# Fitting a small helical binder to a bacterial phosphoesterase-like protein

The surface in question was an exposed helix and its surroundings, with nonpolar side chains along the middle and arginines and tyrosines toward one end. It belonged to a bacterial calcineurin-like phosphoesterase domain-containing protein, and a 74-residue minibinder covered it.

Target sequence: MRVLAISDQINDILHSSAITQYARGVELVLACGDLPAHYLEYIVSMLNVPLYYVMGNHGGDGGEKTFPDGGENIDGHVVEHRGLLIAGLEGSPRYNNRPNFQYTENEMSGKIAALTPALMVNRARYGRYLDILITHAPPFHIHDGEDLPHRGFKSLVWFIDNYKPRYLIHGHKHVYDLREETITQRGATTIVNAYEFKILDIATEKAKRKT

Starting binder: MYRKIFKEIFGENIDEELIIEFKDILLGLGIDAKSAVEMLKENMDDVEKVMKAVFEDYPEYKKNFEEFKKKYLN

Structure prediction before any mutation:
Amino acid sequence: MRVLAISDQINDILHSSAITQYARGVELVLACGDLPAHYLEYIVSMLNVPLYYVMGNHGGDGGEKTFPDGGENIDGHVVEHRGLLIAGLEGSPRYNNRPNFQYTENEMSGKIAALTPALMVNRARYGRYLDILITHAPPFHIHDGEDLPHRGFKSLVWFIDNYKPRYLIHGHKHVYDLREETITQRGATTIVNAYEFKILDIATEKAKRKT
Amino acid sequence: MYRKIFKEIFGENIDEELIIEFKDILLGLGIDAKSAVEMLKENMDDVEKVMKAVFEDYPEYKKNFEEFKKKYLN
Repeated sequence: MRVLAISDQINDILHSSAITQYARGVELVLACGDLPAHYLEYIVSMLNVPLYYVMGNHGGDGGEKTFPDGGENIDGHVVEHRGLLIAGLEGSPRYNNRPNFQYTENEMSGKIAALTPALMVNRARYGRYLDILITHAPPFHIHDGEDLPHRGFKSLVWFIDNYKPRYLIHGHKHVYDLREETITQRGATTIVNAYEFKILDIATEKAKRKT
Repeated sequence: MYRKIFKEIFGENIDEELIIEFKDILLGLGIDAKSAVEMLKENMDDVEKVMKAVFEDYPEYKKNFEEFKKKYLN
């Protein structure tokens, strides 16, 4: 399955009629936060494929529309799409006292705990917990920054080590230098910084009913 | 105690390896068996939403889940 992953920065080519050529064959869009609702709506309208998203740490800050029409917010939910098991966890580390879309490690661990029943069902039903986790923030010490707002979550490292998704796709850390690594392997998980965009070819396994 | 909970939710035929794996995950989250039951009691509406798709594909889990609710969550 060809997947368009996006985060943090509008790409002018994708935000134009050229998107149909540049995103040819894309069957799914995954949005990892800090993008305007109108950009997500444009992508949905042009590609006519499902879009799953989580909020970043700047969601709800502006006077603009907060939530896109036509996409699905999957924060705290596990979904299945054409054999892919997908979940979302929004937000960044708390760096000020604003309550929206910023979490402590304990709060993020609580969000992971809330997903656990659905993930255990997936394990019992499909033989695996999850294929793709989309987050806004990176895992601790993987594609993160040294400053508090951009420090990754240790609880996401725990998620990788225990639930072993095939992919963790995130944003938040802006990439200005081509030498900066945006794809890292940890165990069985490929961790992708989708800053601006990435096109990924993800192997599909049909979701199987257990009898 | 964990074993009892998992057998009641997932059926008596659940693999022993899966029970151990699930137990290790809950312990890693800091959730002992007593805390797991209390979390289910306090979050039943959210758990039922999560389980809705499972019940459509695996009706036998629906029956087991309703029996569990009567027994532990009234």

Every structure and outcome here was predicted by a model, and none was checked by experiment.

At the outset, the binder's Phe10, Phe22, Ile25 and Leu26 gathered around target Met120, while its Glu21 and Asp57 paired with target Arg123 and Arg125, respectively. Each candidate was made from the best design so far, which I'll call the current lead, and compared with it.

## The binder's second helix

We began with Ile25Phe, which ranked far lower than the starting design. The isoleucine had nestled among target Met120, Tyr129 and Tyr163, and with phenylalanine the model could not place the binder reliably. The ring was probably too bulky for that space.

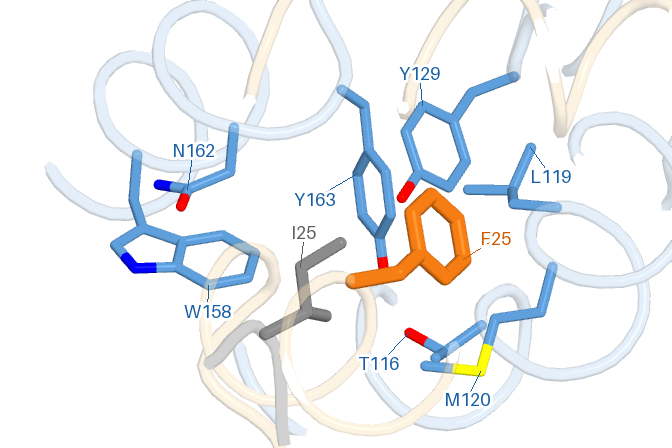
Ile25Phe, overlaid on the earlier pose, with the old side chain gray, the new one orange and target residues, including Met120, Tyr129 and Tyr163, blue. These views use one predicted model apiece and draw its polar contacts as dashes; the description keeps to bonds found in a majority of the models.

Phe22Lys + Leu29Met + Tyr58His was predicted to be very harmful. Binder Phe22 had covered target Met120, Arg123 and Tyr129, binder Leu29 had met target Trp158, and binder Tyr58 had grazed target Arg125. No dependable pose remained. Burying a charged lysine was a plausible cause, though the mutations were not separated.

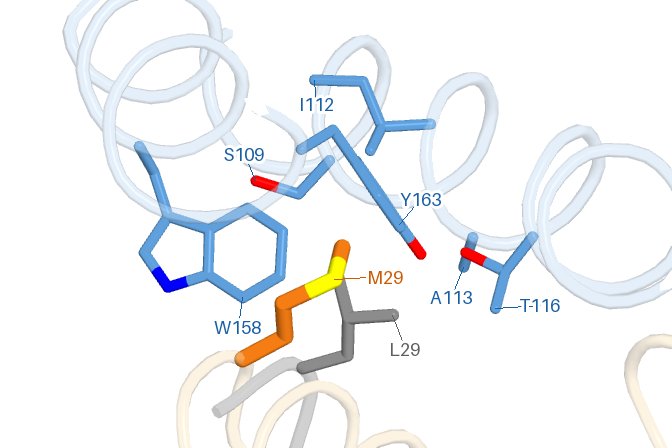
Leu29Met beside target Ala113, Thr116 and Trp158.

Glu21Asn + Leu26Glu + Ala53Ser came out far behind in the prediction, and its docking was uncertain. It removed the charge that paired with target Arg123 and put a carboxylate where leucine had touched target Met120. Either could have been costly, whereas binder Ala53 had hardly met the target.

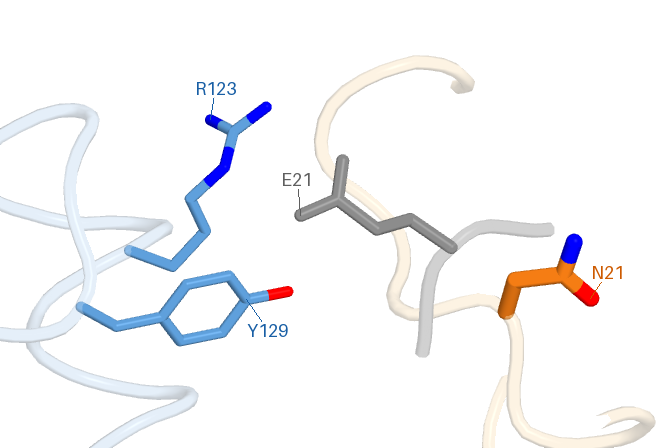
Glu21Asn, overlaid on the earlier pose, near target Arg123 and Tyr129.

## Around the target's arginines

Glu56Lys was predicted to be neutral and was not kept. Neither side chain made lasting contact with the target, which presumably explained why even a charge reversal mattered so little.

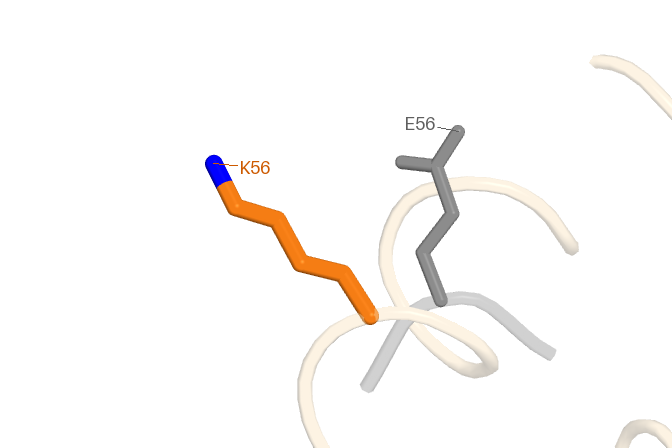
Glu56Lys, with no target residue near enough to draw.

Glu21Leu made the design much less likely to bind, by the model. The glutamate had formed a salt bridge with target Arg123 and a hydrogen bond with target Tyr129. Leucine could supply neither, and no convincing complex emerged, suggesting that these polar links helped position the binder.

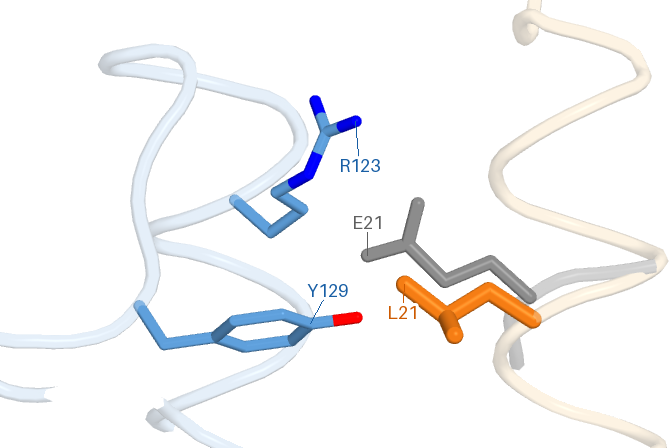
Glu21Leu, superimposed on the earlier pose, beside target Arg123 and Tyr129.

Leu40Phe + Tyr58Phe ranked higher and became the current lead. On the binder's third helix, Leu40 had made no consistent contact, but the larger phenylalanine reached target Pro117 and Met120. In a binder loop, Phe58 lay against target Arg209, where tyrosine had only brushed target Arg125. Better packing at either site might have been responsible.

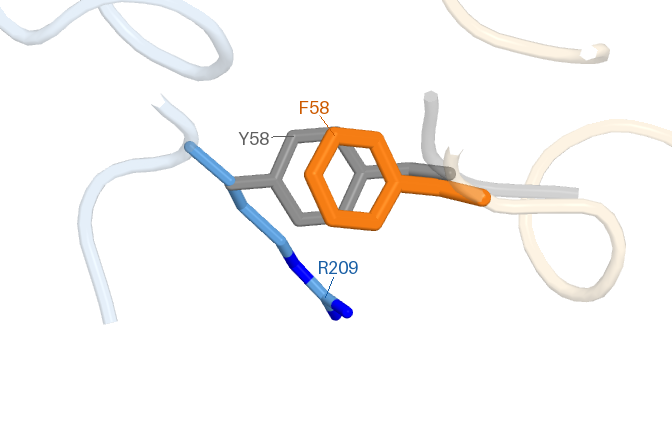
Tyr58Phe near target Arg209, with the old binder overlaid on the new pose.

Glu21Leu, tried on this new lead, was predicted to be strongly deleterious. The links to target Arg123 and Tyr129 were again removed, and the pose again became unreliable. The added packing apparently could not compensate.

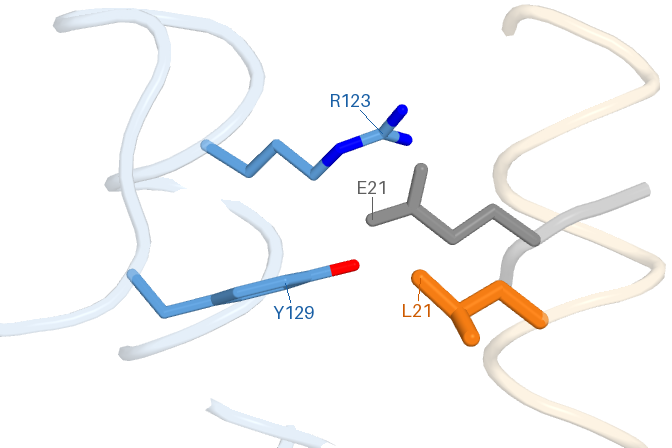
Glu21Leu with target Arg123 and Tyr129.

Glu60Val ranked about level with the current lead, which stayed in place. It gave up a salt bridge from the binder's fourth helix to target Arg209. Exposed charge pairs often contribute little because water competes for both partners, and this may have been such a pair.

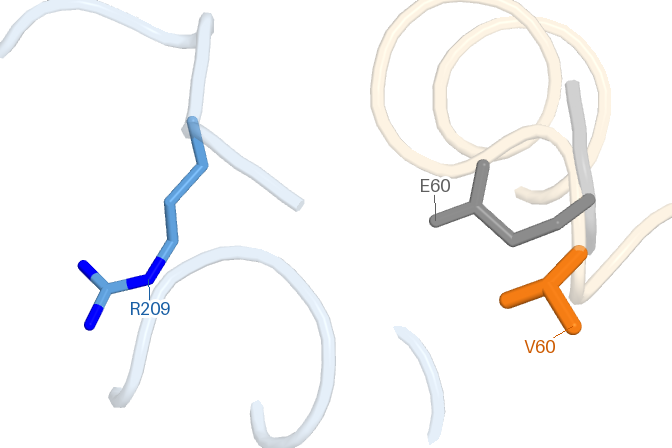
Glu60Val next to target Arg209.

Val54Asp was predicted to be beneficial and was carried forward. Valine had simply rested against target Arg125; aspartate kept that contact and added a salt bridge. Binder Tyr61 also gained a hydrogen bond to the backbone of target Ala124. Offering the arginine an opposite charge seemed to suit this edge.

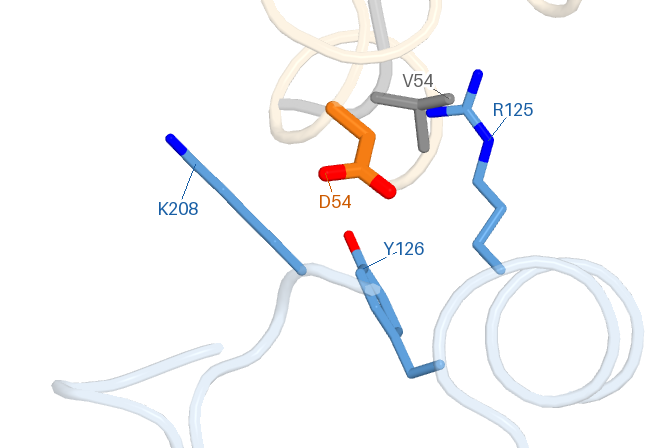
Val54Asp among target Arg125, Tyr126 and Lys208.

## The nonpolar centre and its margins

Phe22Ile + Phe55Ser ranked lower. Binder Ile22 still touched target Met120 but lacked the ring's reach to Arg123 and Tyr129, and binder Ser55 barely met the target, where phenylalanine had made no steady contact. Although binder Val50 gained target Ala118, binder Phe40 left target Met120 and binder Asp54 lost its salt bridge. The smaller side chains may have loosened the fit.

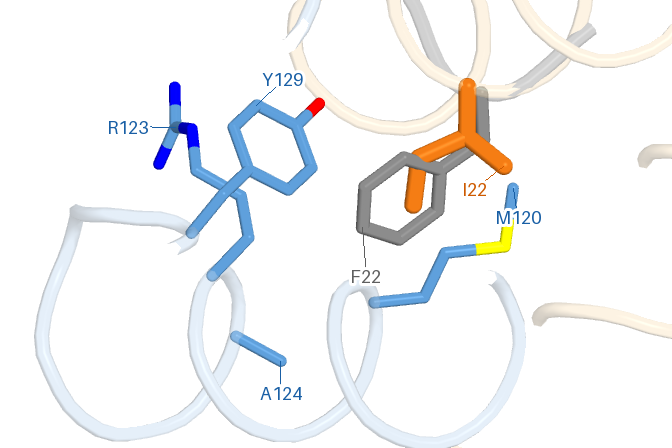
Phe22Ile facing target Met120, Arg123 and Tyr129.

With Val50Trp + Asp54Val + Tyr61Trp, the candidate came out behind in the prediction. Binder Trp50 added target Val78 and Asn122 to its contacts, and binder Trp61 spread over target Val121, Ala124 and Arg125. Yet the binder lost the salt bridge from position 54, the hydrogen bond from 61 and Asp46's hold on target His77. Extra bulk apparently did not repay those losses.

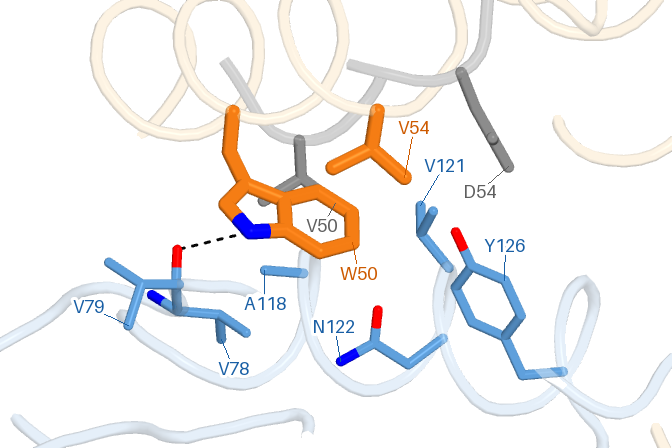
Val50Trp + Asp54Val near target Val78, Val121, Asn122 and Tyr126, with the old binder overlaid on the new pose.

Leu29Asn was predicted to be harmful. Leucine had spanned target Ala113, Thr116 and Trp158, whereas asparagine kept only the tryptophan, and binder Tyr61 lost its hydrogen bond. A polar amide was probably a poor match for this largely nonpolar patch.

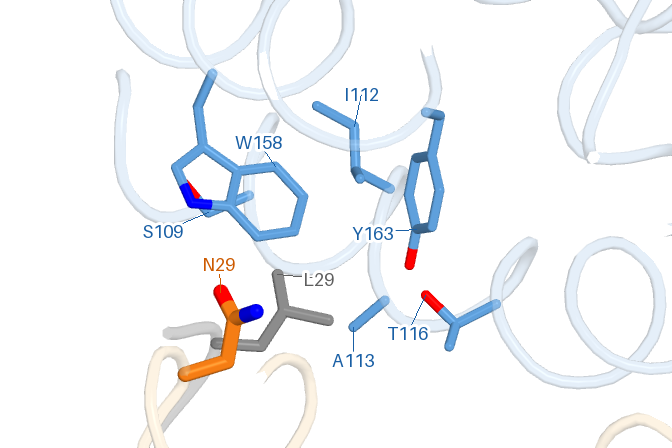
Leu29Asn alongside target Ala113, Thr116 and Trp158.

Leu26Met + Phe40Met left the design less likely to bind, by the model. Binder position 26 still met target Met120, but position 40 now touched only target Pro117. Two flexible chains may have packed less firmly than the branched chain and ring they replaced.

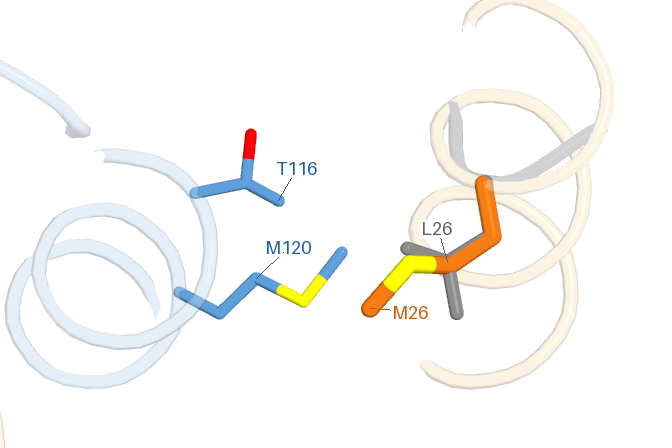
Leu26Met near target Thr116 and Met120.

## The third helix and the target's strand

Phe6Thr + Phe40Leu + Asp46Gly ranked lower. The binder lost a faint touch on target Met120 from position 6, and most of position 40's packing. Its Asp46 had hydrogen-bonded to target His77 and the backbone of Val78, while glycine only grazed target Ala118. The blame could not be assigned to any one mutation.

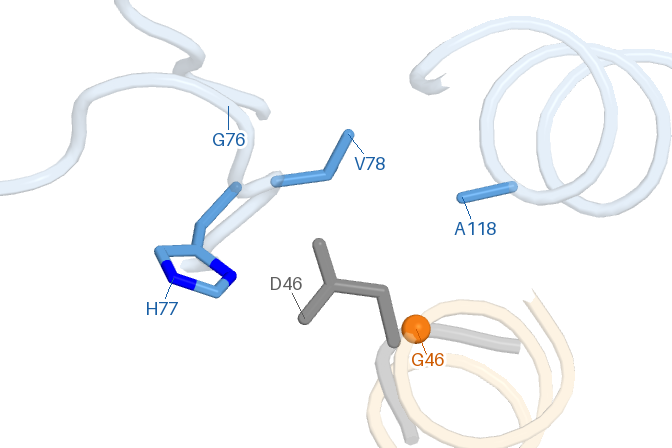
Asp46Gly beside target His77, Val78 and Ala118.

Asp46Glu was predicted to be helpful and joined the current lead. Glutamate kept the same bonds to target His77 and Val78. Elsewhere, binder Val50 gained contact with target Val78, and binder Tyr61 lost its hydrogen bond. The longer chain may have reached the strand more comfortably, but the contacts did not clearly explain the gain.

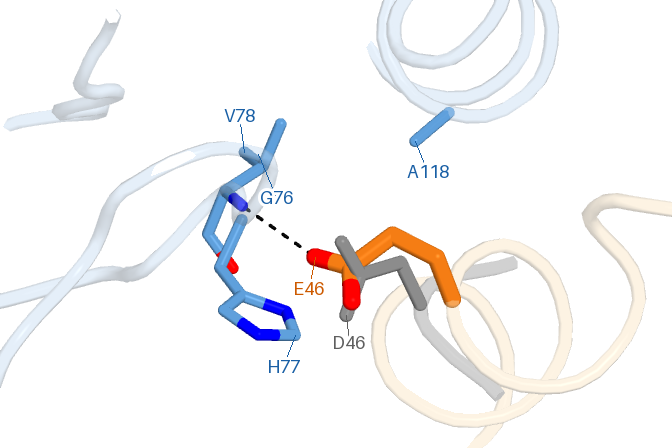
Asp46Glu beside target His77, Val78 and Ala118.

Phe22Tyr + Glu46Gly fell behind in the prediction. Tyrosine preserved the ring's packing and added hydrogen bonds to the backbone of target Met120 and Ala124, while binder Lys49 found target Glu72. Glycine, however, surrendered the bonds to target His77 and Val78. That loss may have outweighed the gains, though tyrosine was never tried alone.

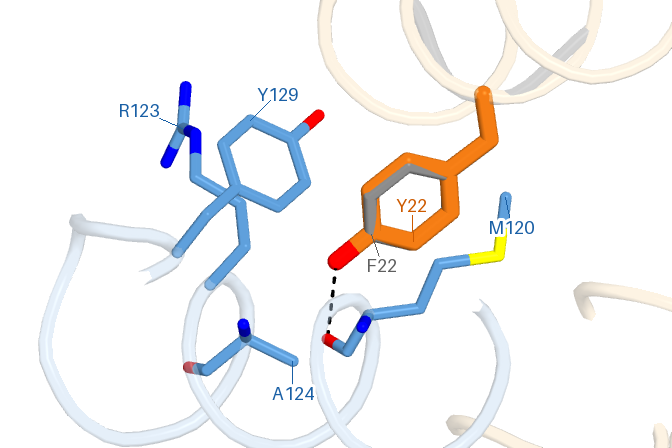
Phe22Tyr among target Met120, Arg123, Ala124 and Tyr129.

Met39Leu + Ala53Leu + Tyr61Gln came out ahead in the prediction, and all three were kept. Binder position 39 held on to target Pro117 and exchanged Thr116 for Ala113. Binder Leu53 reached target Glu80, where alanine had only skimmed target Arg125. That arginine gained a hydrogen bond from binder Gln61 and packing from binder Phe58, but lost its salt bridge to binder Asp54. The credit belonged to the combination.

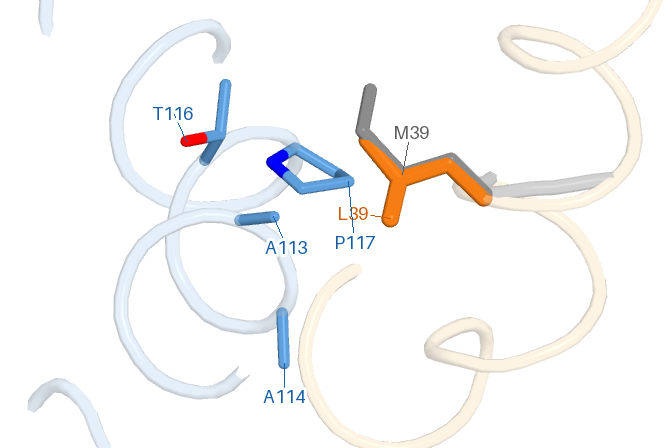
Met39Leu near target Ala113, Thr116 and Pro117.

## The interface as a whole

That candidate was the best overall and ranked far higher than the start. It carried Met39Leu + Leu40Phe + Asp46Glu + Ala53Leu + Val54Asp + Tyr58Phe + Tyr61Gln.

Final binder: MYRKIFKEIFGENIDEELIIEFKDILLGLGIDAKSAVELFKENMDEVEKVMKLDFEDFPEQKKNFEEFKKKYLN

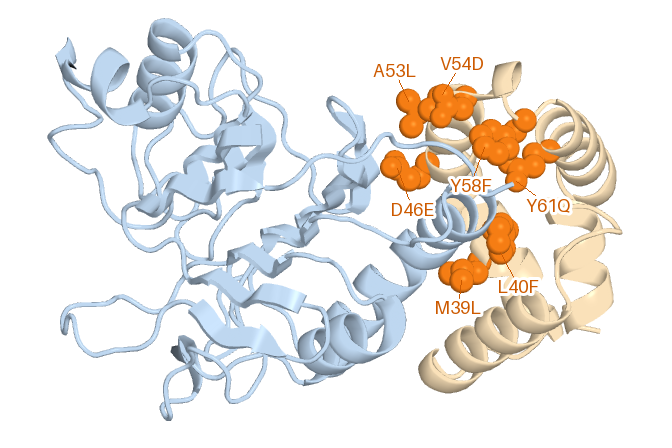
The final complex, with the target pale blue, the binder pale orange and side chains that differ from the start as orange spheres.

So what did this target want? The predictions favored a snug nonpolar cover over target Met120, supplied by binder Phe10, Phe22, Ile25, Leu26 and Phe40, with binder Leu29 and Leu39 extending it toward target Ala113. Beside that cover, they strongly favored glutamate at binder position 21, facing target Arg123 and Tyr129.

At the rim, they favored an acid at binder position 46, preferably glutamate, to reach target His77 and Val78. They also preferred aspartate to valine at binder position 54, which ended up hydrogen-bonded to target Tyr126. Binder Phe58 and Gln61 accompanied it around target Arg125, although neither was tested alone.

They disfavored a bulky ring at binder position 25, a polar amide at 29 and losing the charge at 21. Combinations that removed the ring at 22 or 40, or put glycine at 46, also ranked lower. Added contacts were no guarantee of a better prediction; the favored side chains matched their patch of target in both size and chemistry.